Editing a nanobody against a halobacterial output domain

The target is a halobacterial output domain-containing protein from Natrialbaceae, possibly one domain of it: MHPALATALDRIAARKGCAPTALPPLYEAVDPEALAAVLESNPDVTVRFEYAGYRVVLGPGPDEVGVIDSRG

The starting binder is a nanobody: QVQLVESGGGLVQAGGSLRLSCAASGFTTPIEVTYWYRQAPGKEREWVAAIDMGSGSTRYADSVKGRFTISRDNAKNTVYLQMNSLKPEDTAVYYCNVDAPGRGGFILSYWGQGTQVTVSA

Folding the sequences together gives this model.
């Protein structure tokens, strides 16, 4: 699992007060291998998706992780 | 390889006009939305305008409504920002930004390198 994605999942679990294994299946929202491949091959790209009620923003680079509540 | 190239920036007097271009190449999926952002020294990057590449629907920040027009030429994969009645407050680096679908349920966001716009009093 790409480090930025792992960090995002840990933050979401922490905000929900649960273990990461209790989160919804990630592959129902995104393909984690395709996401990792894009981040690894494109140093200037940002990736965005919705998961578990949050907007997840990854990149550029492995240290840039945003987890934003997806309230309208 | 994906490229976004902004051009058309420069120095202009207040009340003048500039037309910025954002030329896109190397995309394997269709660009869904193109945005213009700007960043003045010491300030956070702010949204300026957007165009939906499918419908052509446009939206503008309140600070530029009536002065700026975003448009597209899909045959050239290019988006324009026509900036009229420029004010010194419009001085900033202008960035092109696009959203395109990834192959895996996520959105890719790409940024250009920016073009400087300087409006003198």
């Amino acid at each position: 699992m790409h480090p930025a994605l792992a960090t995002a999942l840990d933050r979401i679990a922490a905000r929900k007060g649960c273990a990461p294994t209790a989160l919804p299946p990630l592959y129902e929202a995104v393909d984690p291998e395709a996401l990792a491949a894009v981040l690894e091959s494109n140093p200037d790209v940002t990736v965005r998706f919705e998961y578990a009620g949050y907007r997840v923003v990854l990149g550029p680079g492995p240290d840039e992780v945003g987890v934003i509540d997806s309230r309208g | 390889q994906v490229q976004l190239v902004e051009s058309g920036g420069g120095l202009v007097q207040a009340g003048g006009s500039l037309r910025l271009s954002c030329a896109a190449s190397g995309f394997t999926t269709p660009i869904e939305v193109t945005y213009w952002y700007r960043q003045a020294p010491g300030k956070e990057r702010e949204w300026v305008a957007a165009i939906d590449m499918g419908s052509g629907s446009t939206r503008y920040a309140d600070s530029v409504k009536g002065r700026f027009t975003i448009s597209r030429d899909n045959a050239k994969n290019t988006v324009y920002l026509q900036m009229n009645s420029l004010k010194p407050e419009d001085t900033a680096v202008y960035y092109c930004n696009v959203d395109a679908p990834g192959r895996g349920g996520f959105i890719l966001s790409y940024w250009g390198q920016g073009t400087q716009v300087t409006v003198s009093a």

The site on the target includes a strand (Thr46 to Phe49), helical residues (Ala29, Ala34, Leu35, Val38) and loop residues (Val30, Asp31, Asn42, Asp44, Val45). The binder meets it with CDR3, its third complementarity-determining loop, where all edits fall unless noted. Numbering is sequential along each chain, not by an antibody scheme.

Every structure and binding effect here is computed, not measured, and may be mistaken. Each trial edits the reference, meaning the best design so far, initially the starting binder.

Trial 1 puts glycine in place of Thr29 in CDR1, tyrosine in place of Phe106 and serine in place of Ile107. Should these edits be adopted, the target is predicted to be held far more weakly. In the reference, Thr29 has no steady contact, Phe106 nestles among the target's Val30, Ala34, Leu35, Val38, Val47 and Phe49, and Ile107 lies against its Arg48, sharing a backbone hydrogen bond. The variant has no reliable placement, so its contacts are unknown, but a hydroxyl may suit that greasy patch poorly.

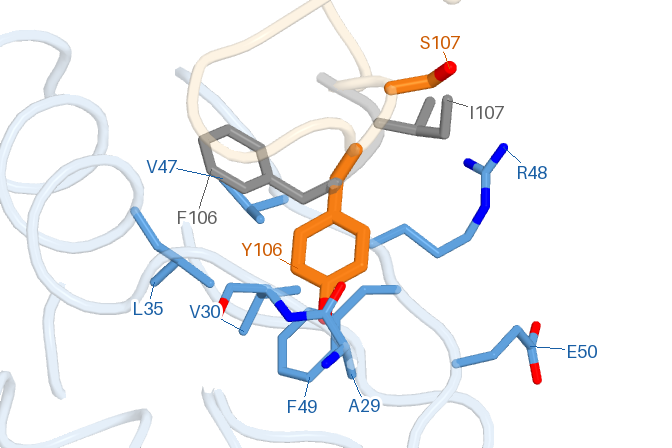
Tyr106 and Ser107 overlaid on the earlier pose near the target's Leu35, Arg48 and Phe49, with old side chains gray, new ones orange and target residues blue. In every panel, a dashed line is a polar contact in that particular model; a bond that most other predictions lack is treated as absent in the text.

Trial 2 puts leucine in place of Phe106, methionine in place of Ser109 and asparagine in place of Tyr110. The variant's predicted grip is looser than before. Ser109 pairs its backbone with the target's Thr46, and Tyr110 rests on its Val45. The new pose is uncertain; removing two aromatic rings plausibly costs hydrophobic contact.

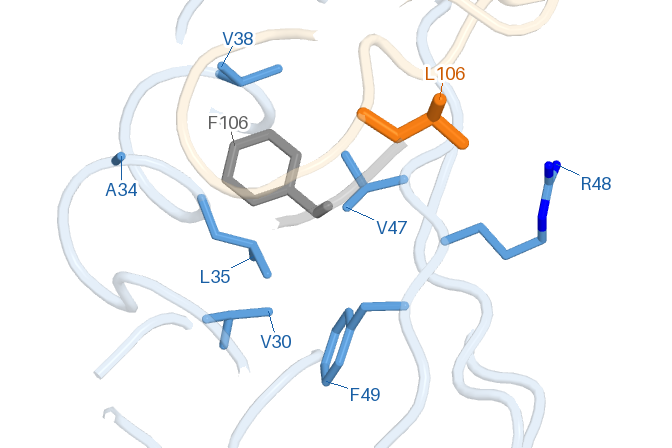
Leu106 overlaid on the earlier pose near the target's Leu35, Val38 and Val47.

Trial 3 puts lysine in place of Gly104, isoleucine in place of Leu108 and aspartate in place of Ser109. The modelled complex is likely looser than with the reference. Gly104 makes a backbone hydrogen bond to the target's Asp31, and Leu108 leans on its Val38 and Val45. No dependable pose emerges. Glycine allows backbone shapes that lysine resists, which may matter here.

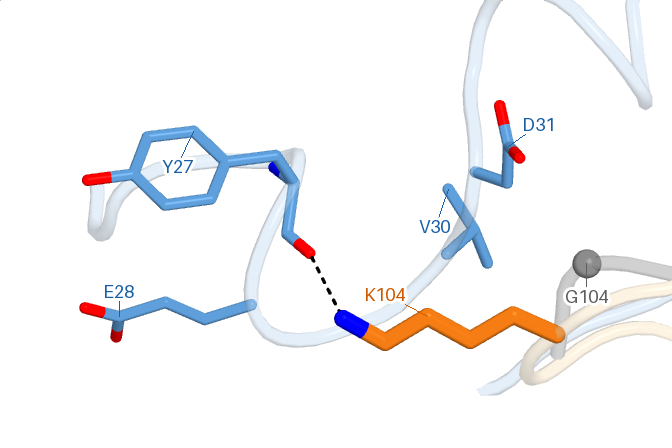
Lys104 with the target's Glu28, Val30 and Asp31.

Trial 4 puts valine in place of Ala100, alanine in place of Leu108 and asparagine in place of Ser109. Against the reference, this variant wins on predicted affinity by a wide margin, and all three edits carry forward. Position 100 has no steady contact before or after. Ala108 only grazes the target's Val38, Val45, Thr46 and Val47, while Asn109 keeps the backbone bond to Thr46 without serine's packing. The binder's Tyr110 gains contact with the target's Asn42. Perhaps a smaller residue at 108 lets the loop settle better, though no edit can be credited alone.

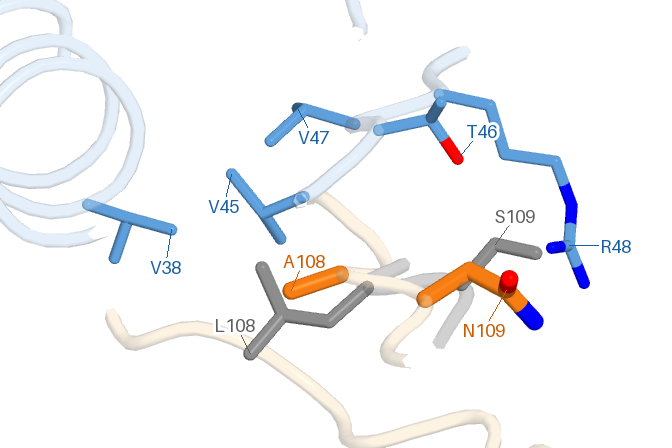
Ala108 and Asn109 with the target's Val38, Val45 and Thr46.

Trial 5 puts isoleucine in place of Phe106, leucine in place of Ala108 and tyrosine in place of Asn109. With these adopted, the target is expected to be held much more weakly. The variant cannot be placed with confidence. It loses the flat ring that covers the target's hydrophobic patch and adds bulk beside the strand, and either could be responsible.

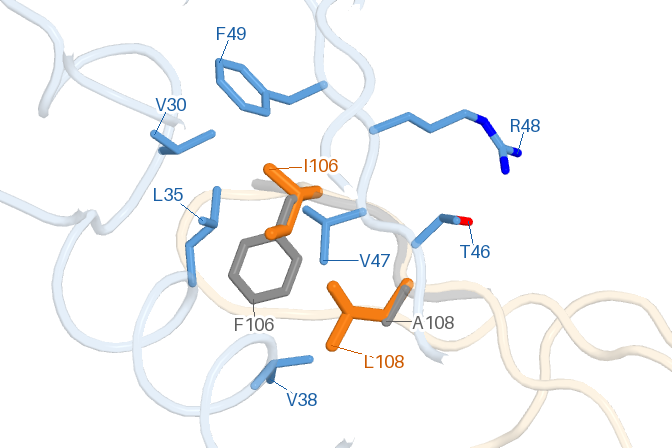
Ile106 and Leu108 overlaid on the earlier pose near the target's Leu35, Val38 and Val47.

Trial 6 puts leucine in place of Asp99 and threonine in place of Gly104. The computed grip is far looser than before. In the reference, Asp99 forms a salt bridge with the target's Arg48, which leucine cannot make. Branched threonine may also strain the backbone that meets the target's Asp31, although the pose is too uncertain to tell.

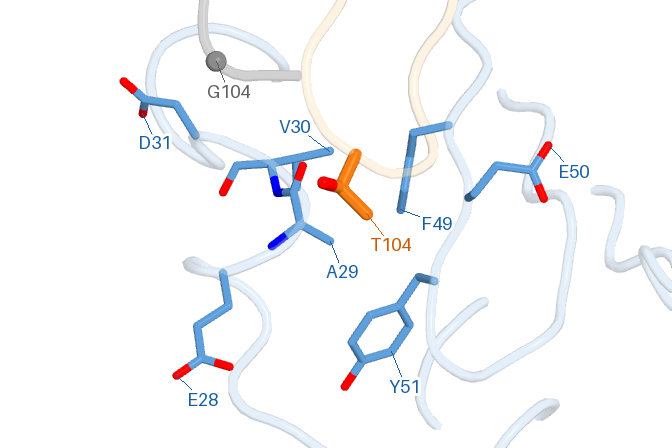
Thr104 overlaid on the earlier pose near the target's Val30 and Asp31.

Trial 7 puts tyrosine in place of Asp99, serine in place of Asn109 and phenylalanine in place of Tyr110. The modelled complex is likely much looser than with the reference. Ser109 bonds to and rests against the target's Thr46, and Phe110 retains the contacts with its Asn42 and Val45. But Tyr99 merely brushes the target's Arg48, and the binder's Ile107 stops packing against that arginine. The lost salt bridge is the likeliest cause, and it may also have held Arg48 in position.

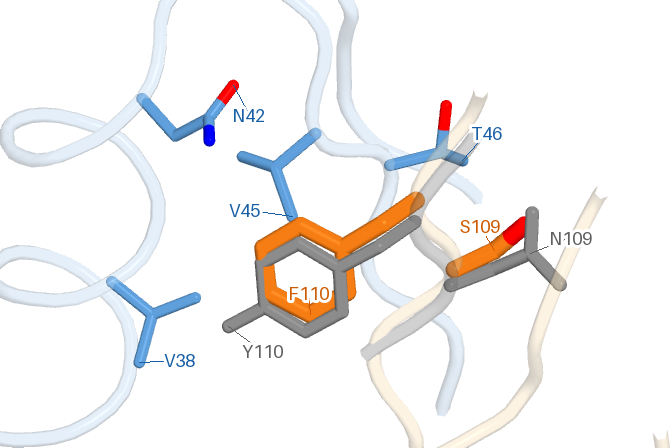
Ser109 and Phe110 with the target's Asn42, Val45 and Thr46.

Trial 8 puts lysine in place of Gly105 and aspartate in place of Tyr110. This variant loses heavily to the reference on predicted affinity and finds no convincing pose. Gly105 lightly contacts the target's Ala29, Val30 and Phe49, while Tyr110 covers its Asn42 and Val45. Both edits bring charge to largely nonpolar surroundings, where shedding water would be costly.

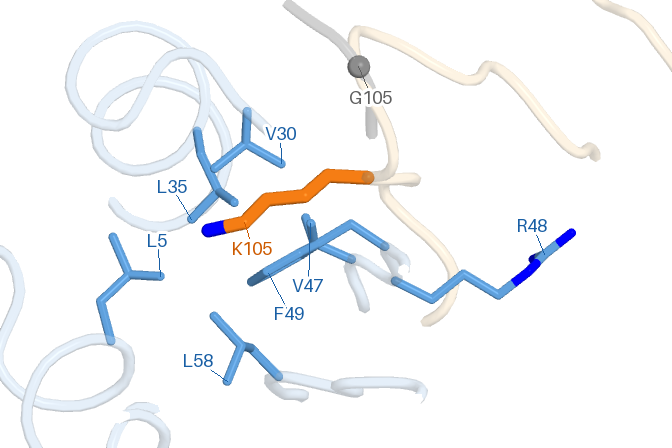
Lys105 overlaid on the earlier pose near the target's Val30, Leu35 and Phe49.

Trial 9 puts glycine in place of Asp99, alanine in place of Gly104 and leucine in place of Phe106. Should these be adopted, the prediction is a far weaker hold on the target. The binding geometry is unresolved. The target's Arg48 loses its acidic partner, its hydrophobic patch loses the ring, and the backbone facing its Asp31 becomes less flexible, so the blame cannot be divided.

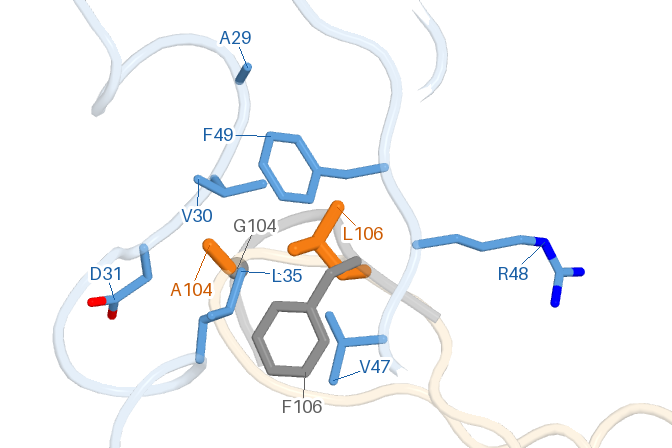
Ala104 and Leu106 overlaid on the earlier pose near the target's Asp31, Leu35 and Val47.

Trial 10 puts methionine in place of Phe106, glutamine in place of Ile107 and leucine in place of Ala108. The expected grip is much looser than before, with no trustworthy pose. Methionine is hydrophobic, but its flexible chain may not fill the space among the target's Leu35, Val38 and Val47 as a ring does. The two neighbouring edits could also contribute.

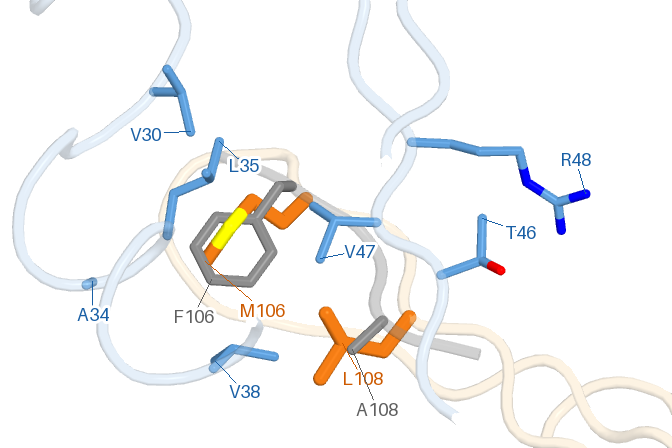
Met106 and Leu108 with the target's Leu35, Val38 and Val47.

Trial 11 puts asparagine in place of Gly105 and glutamate in place of Ile107. The modelled complex is likely tighter than with the reference, and both edits are kept. Where glycine makes only glancing contact, Asn105 hydrogen-bonds to the backbone of the target's Ala29, a plausible source of the gain. Glu107 preserves isoleucine's backbone bond and packing with the target's Arg48, but no salt bridge appears despite the opposite charges.

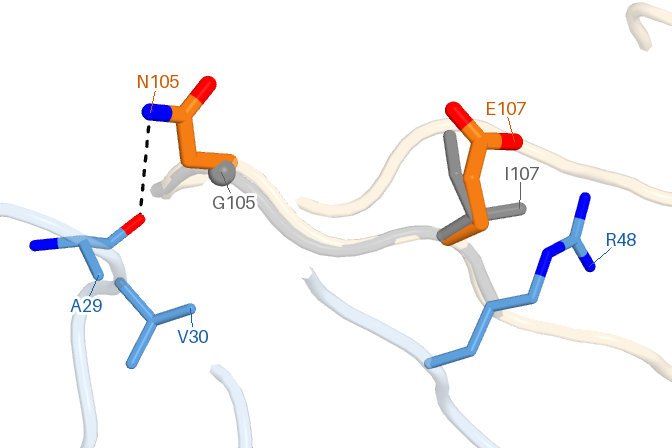
Asn105 and Glu107 with the target's Ala29, Val30 and Arg48.

Trial 12 puts glutamine in place of Arg103, threonine in place of Asn109 and aspartate in place of Tyr110. Against the reference, this variant loses badly on computed affinity, and its placement is unclear. Arg103 only skims the target's Asp31 and Ala34, and the bond from Asn109 to its Thr46 uses backbone atoms. Suspicion therefore falls on replacing the ring over the target's Val45 with a short acid.

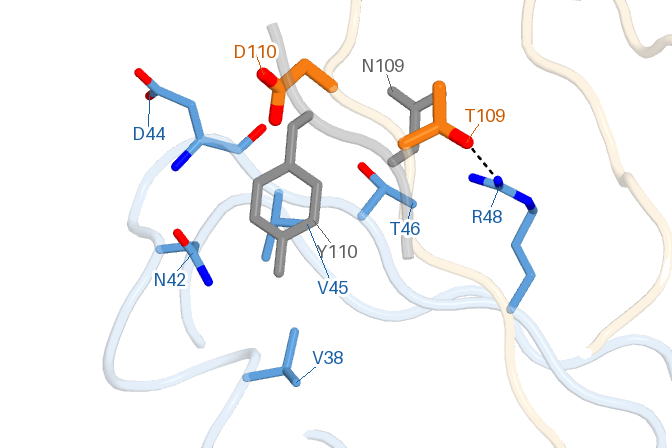
Thr109 and Asp110 with the target's Asn42, Val45 and Thr46.

Trial 13 puts threonine in place of Arg103 and isoleucine in place of Phe106. If these are adopted, the target is predicted to be held far less tightly. No reliable pose is found. Since Arg103 makes so little contact, the likelier problem is that isoleucine cannot match the ring's reach across the target's Ala34, Leu35, Val38 and Val47.

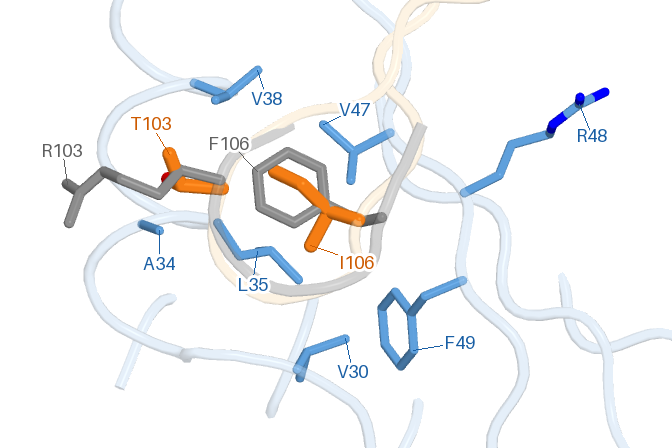
Thr103 and Ile106 with the target's Ala34, Leu35, Val38 and Val47.

Trial 14 puts leucine in place of Asn105 and isoleucine in place of Phe106. The variant's modelled grip is far looser than before, and its position is uncertain. Leucine's side chain cannot hydrogen-bond to the target's Ala29, and the ring at 106 is gone again. Hydrophobic character alone seems insufficient here.

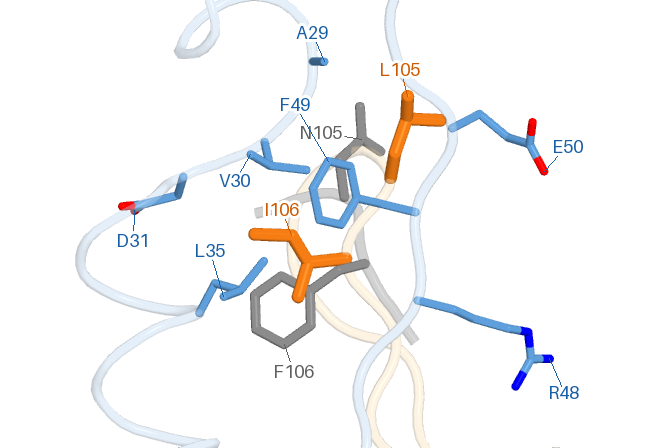
Leu105 and Ile106 overlaid on the earlier pose near the target's Ala29, Val30 and Leu35.

Trial 15 puts tryptophan in place of Asp99 and histidine in place of Asn109. The predicted complex is likely much looser than with the reference. His109 keeps the backbone bond to the target's Thr46 and adds packing against its Arg48, while the binder's Trp111 and Gln113 gain hydrogen bonds to the target's Asp44. Trp99, however, has no steady contact. As in trial 7, the salt bridge is lost, and the new contacts apparently do not compensate.

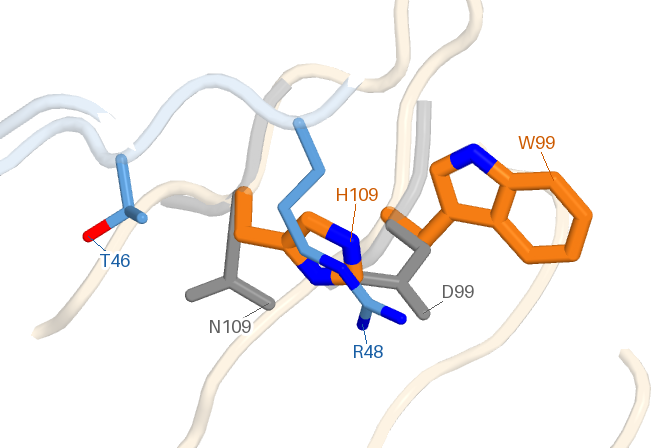
Trp99 and His109 with the target's Thr46 and Arg48.

Trial 16 puts glutamate in place of Val33 in CDR1 and isoleucine in place of Glu107. Against the reference, this variant wins on predicted affinity, and both edits carry forward. Position 33 has no steady contact in either form, and the restored Ile107 meets the target's Arg48 with the same backbone bond and packing as glutamate. The contacts do not explain the gain.

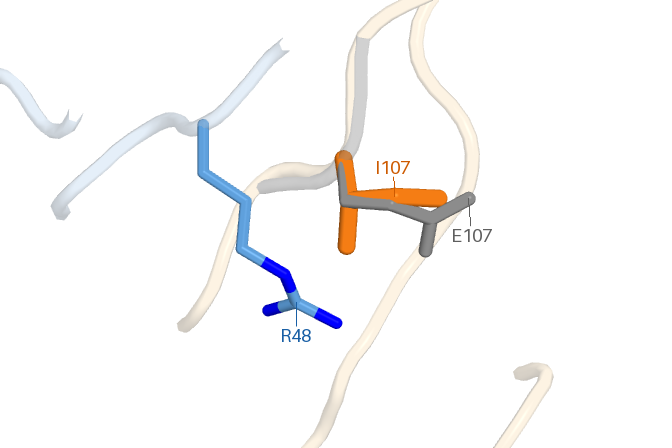
Ile107 with the target's Arg48.

Trial 17 puts aspartate in place of Asn105 and asparagine in place of Tyr110. Should these be adopted, the target is expected to be held far more weakly. The pose is unresolved. Aspartate resembles asparagine in shape but lacks the amide that can donate a hydrogen bond to the backbone of the target's Ala29, and Asn110 offers no ring to cover its Val45.

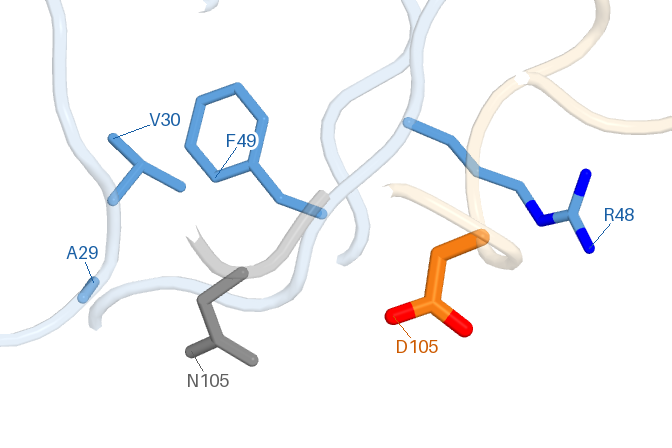
Asp105 overlaid on the earlier pose near the target's Ala29 and Val30.

The best design overall comes from trial 16. It carries Glu33, Val100, Asn105, Ala108 and Asn109, has a confidently modelled interface, and is predicted to bind far better than the starting binder.

Its sequence is: QVQLVESGGGLVQAGGSLRLSCAASGFTTPIEETYWYRQAPGKEREWVAAIDMGSGSTRYADSVKGRFTISRDNAKNTVYLQMNSLKPEDTAVYYCNVDVPGRGNFIANYWGQGTQVTVSA

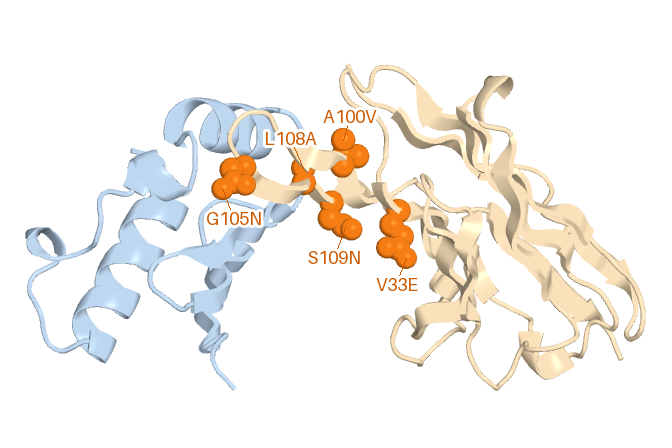
The whole final complex, with the target pale blue, the binder pale orange and side chains that differ from the start as orange spheres.

The predictions favor a CDR3 that runs along the target's strand, with backbone bonds from binder positions 107 and 109 to Arg48 and Thr46. Isoleucine and glutamate both fit at 107, and asparagine is retained at 109. Around this pairing, they favor aspartate at 99 for the salt bridge to the target's Arg48, phenylalanine at 106 for its Ala34, Leu35, Val38 and Val47, and an aromatic ring at 110, tyrosine in the best design, for its Asn42 and Val45. Glycine at 104 and asparagine at 105 supply hydrogen bonds to the target's Asp31 and Ala29, and a small alanine appears to suit 108.

Because every trial combines edits, these preferences are inferences. With that caution, the predictions argue against removing the acid at 99, enlarging Gly104, replacing Phe106 even with another hydrophobic residue, or putting a small polar or charged side chain at 110.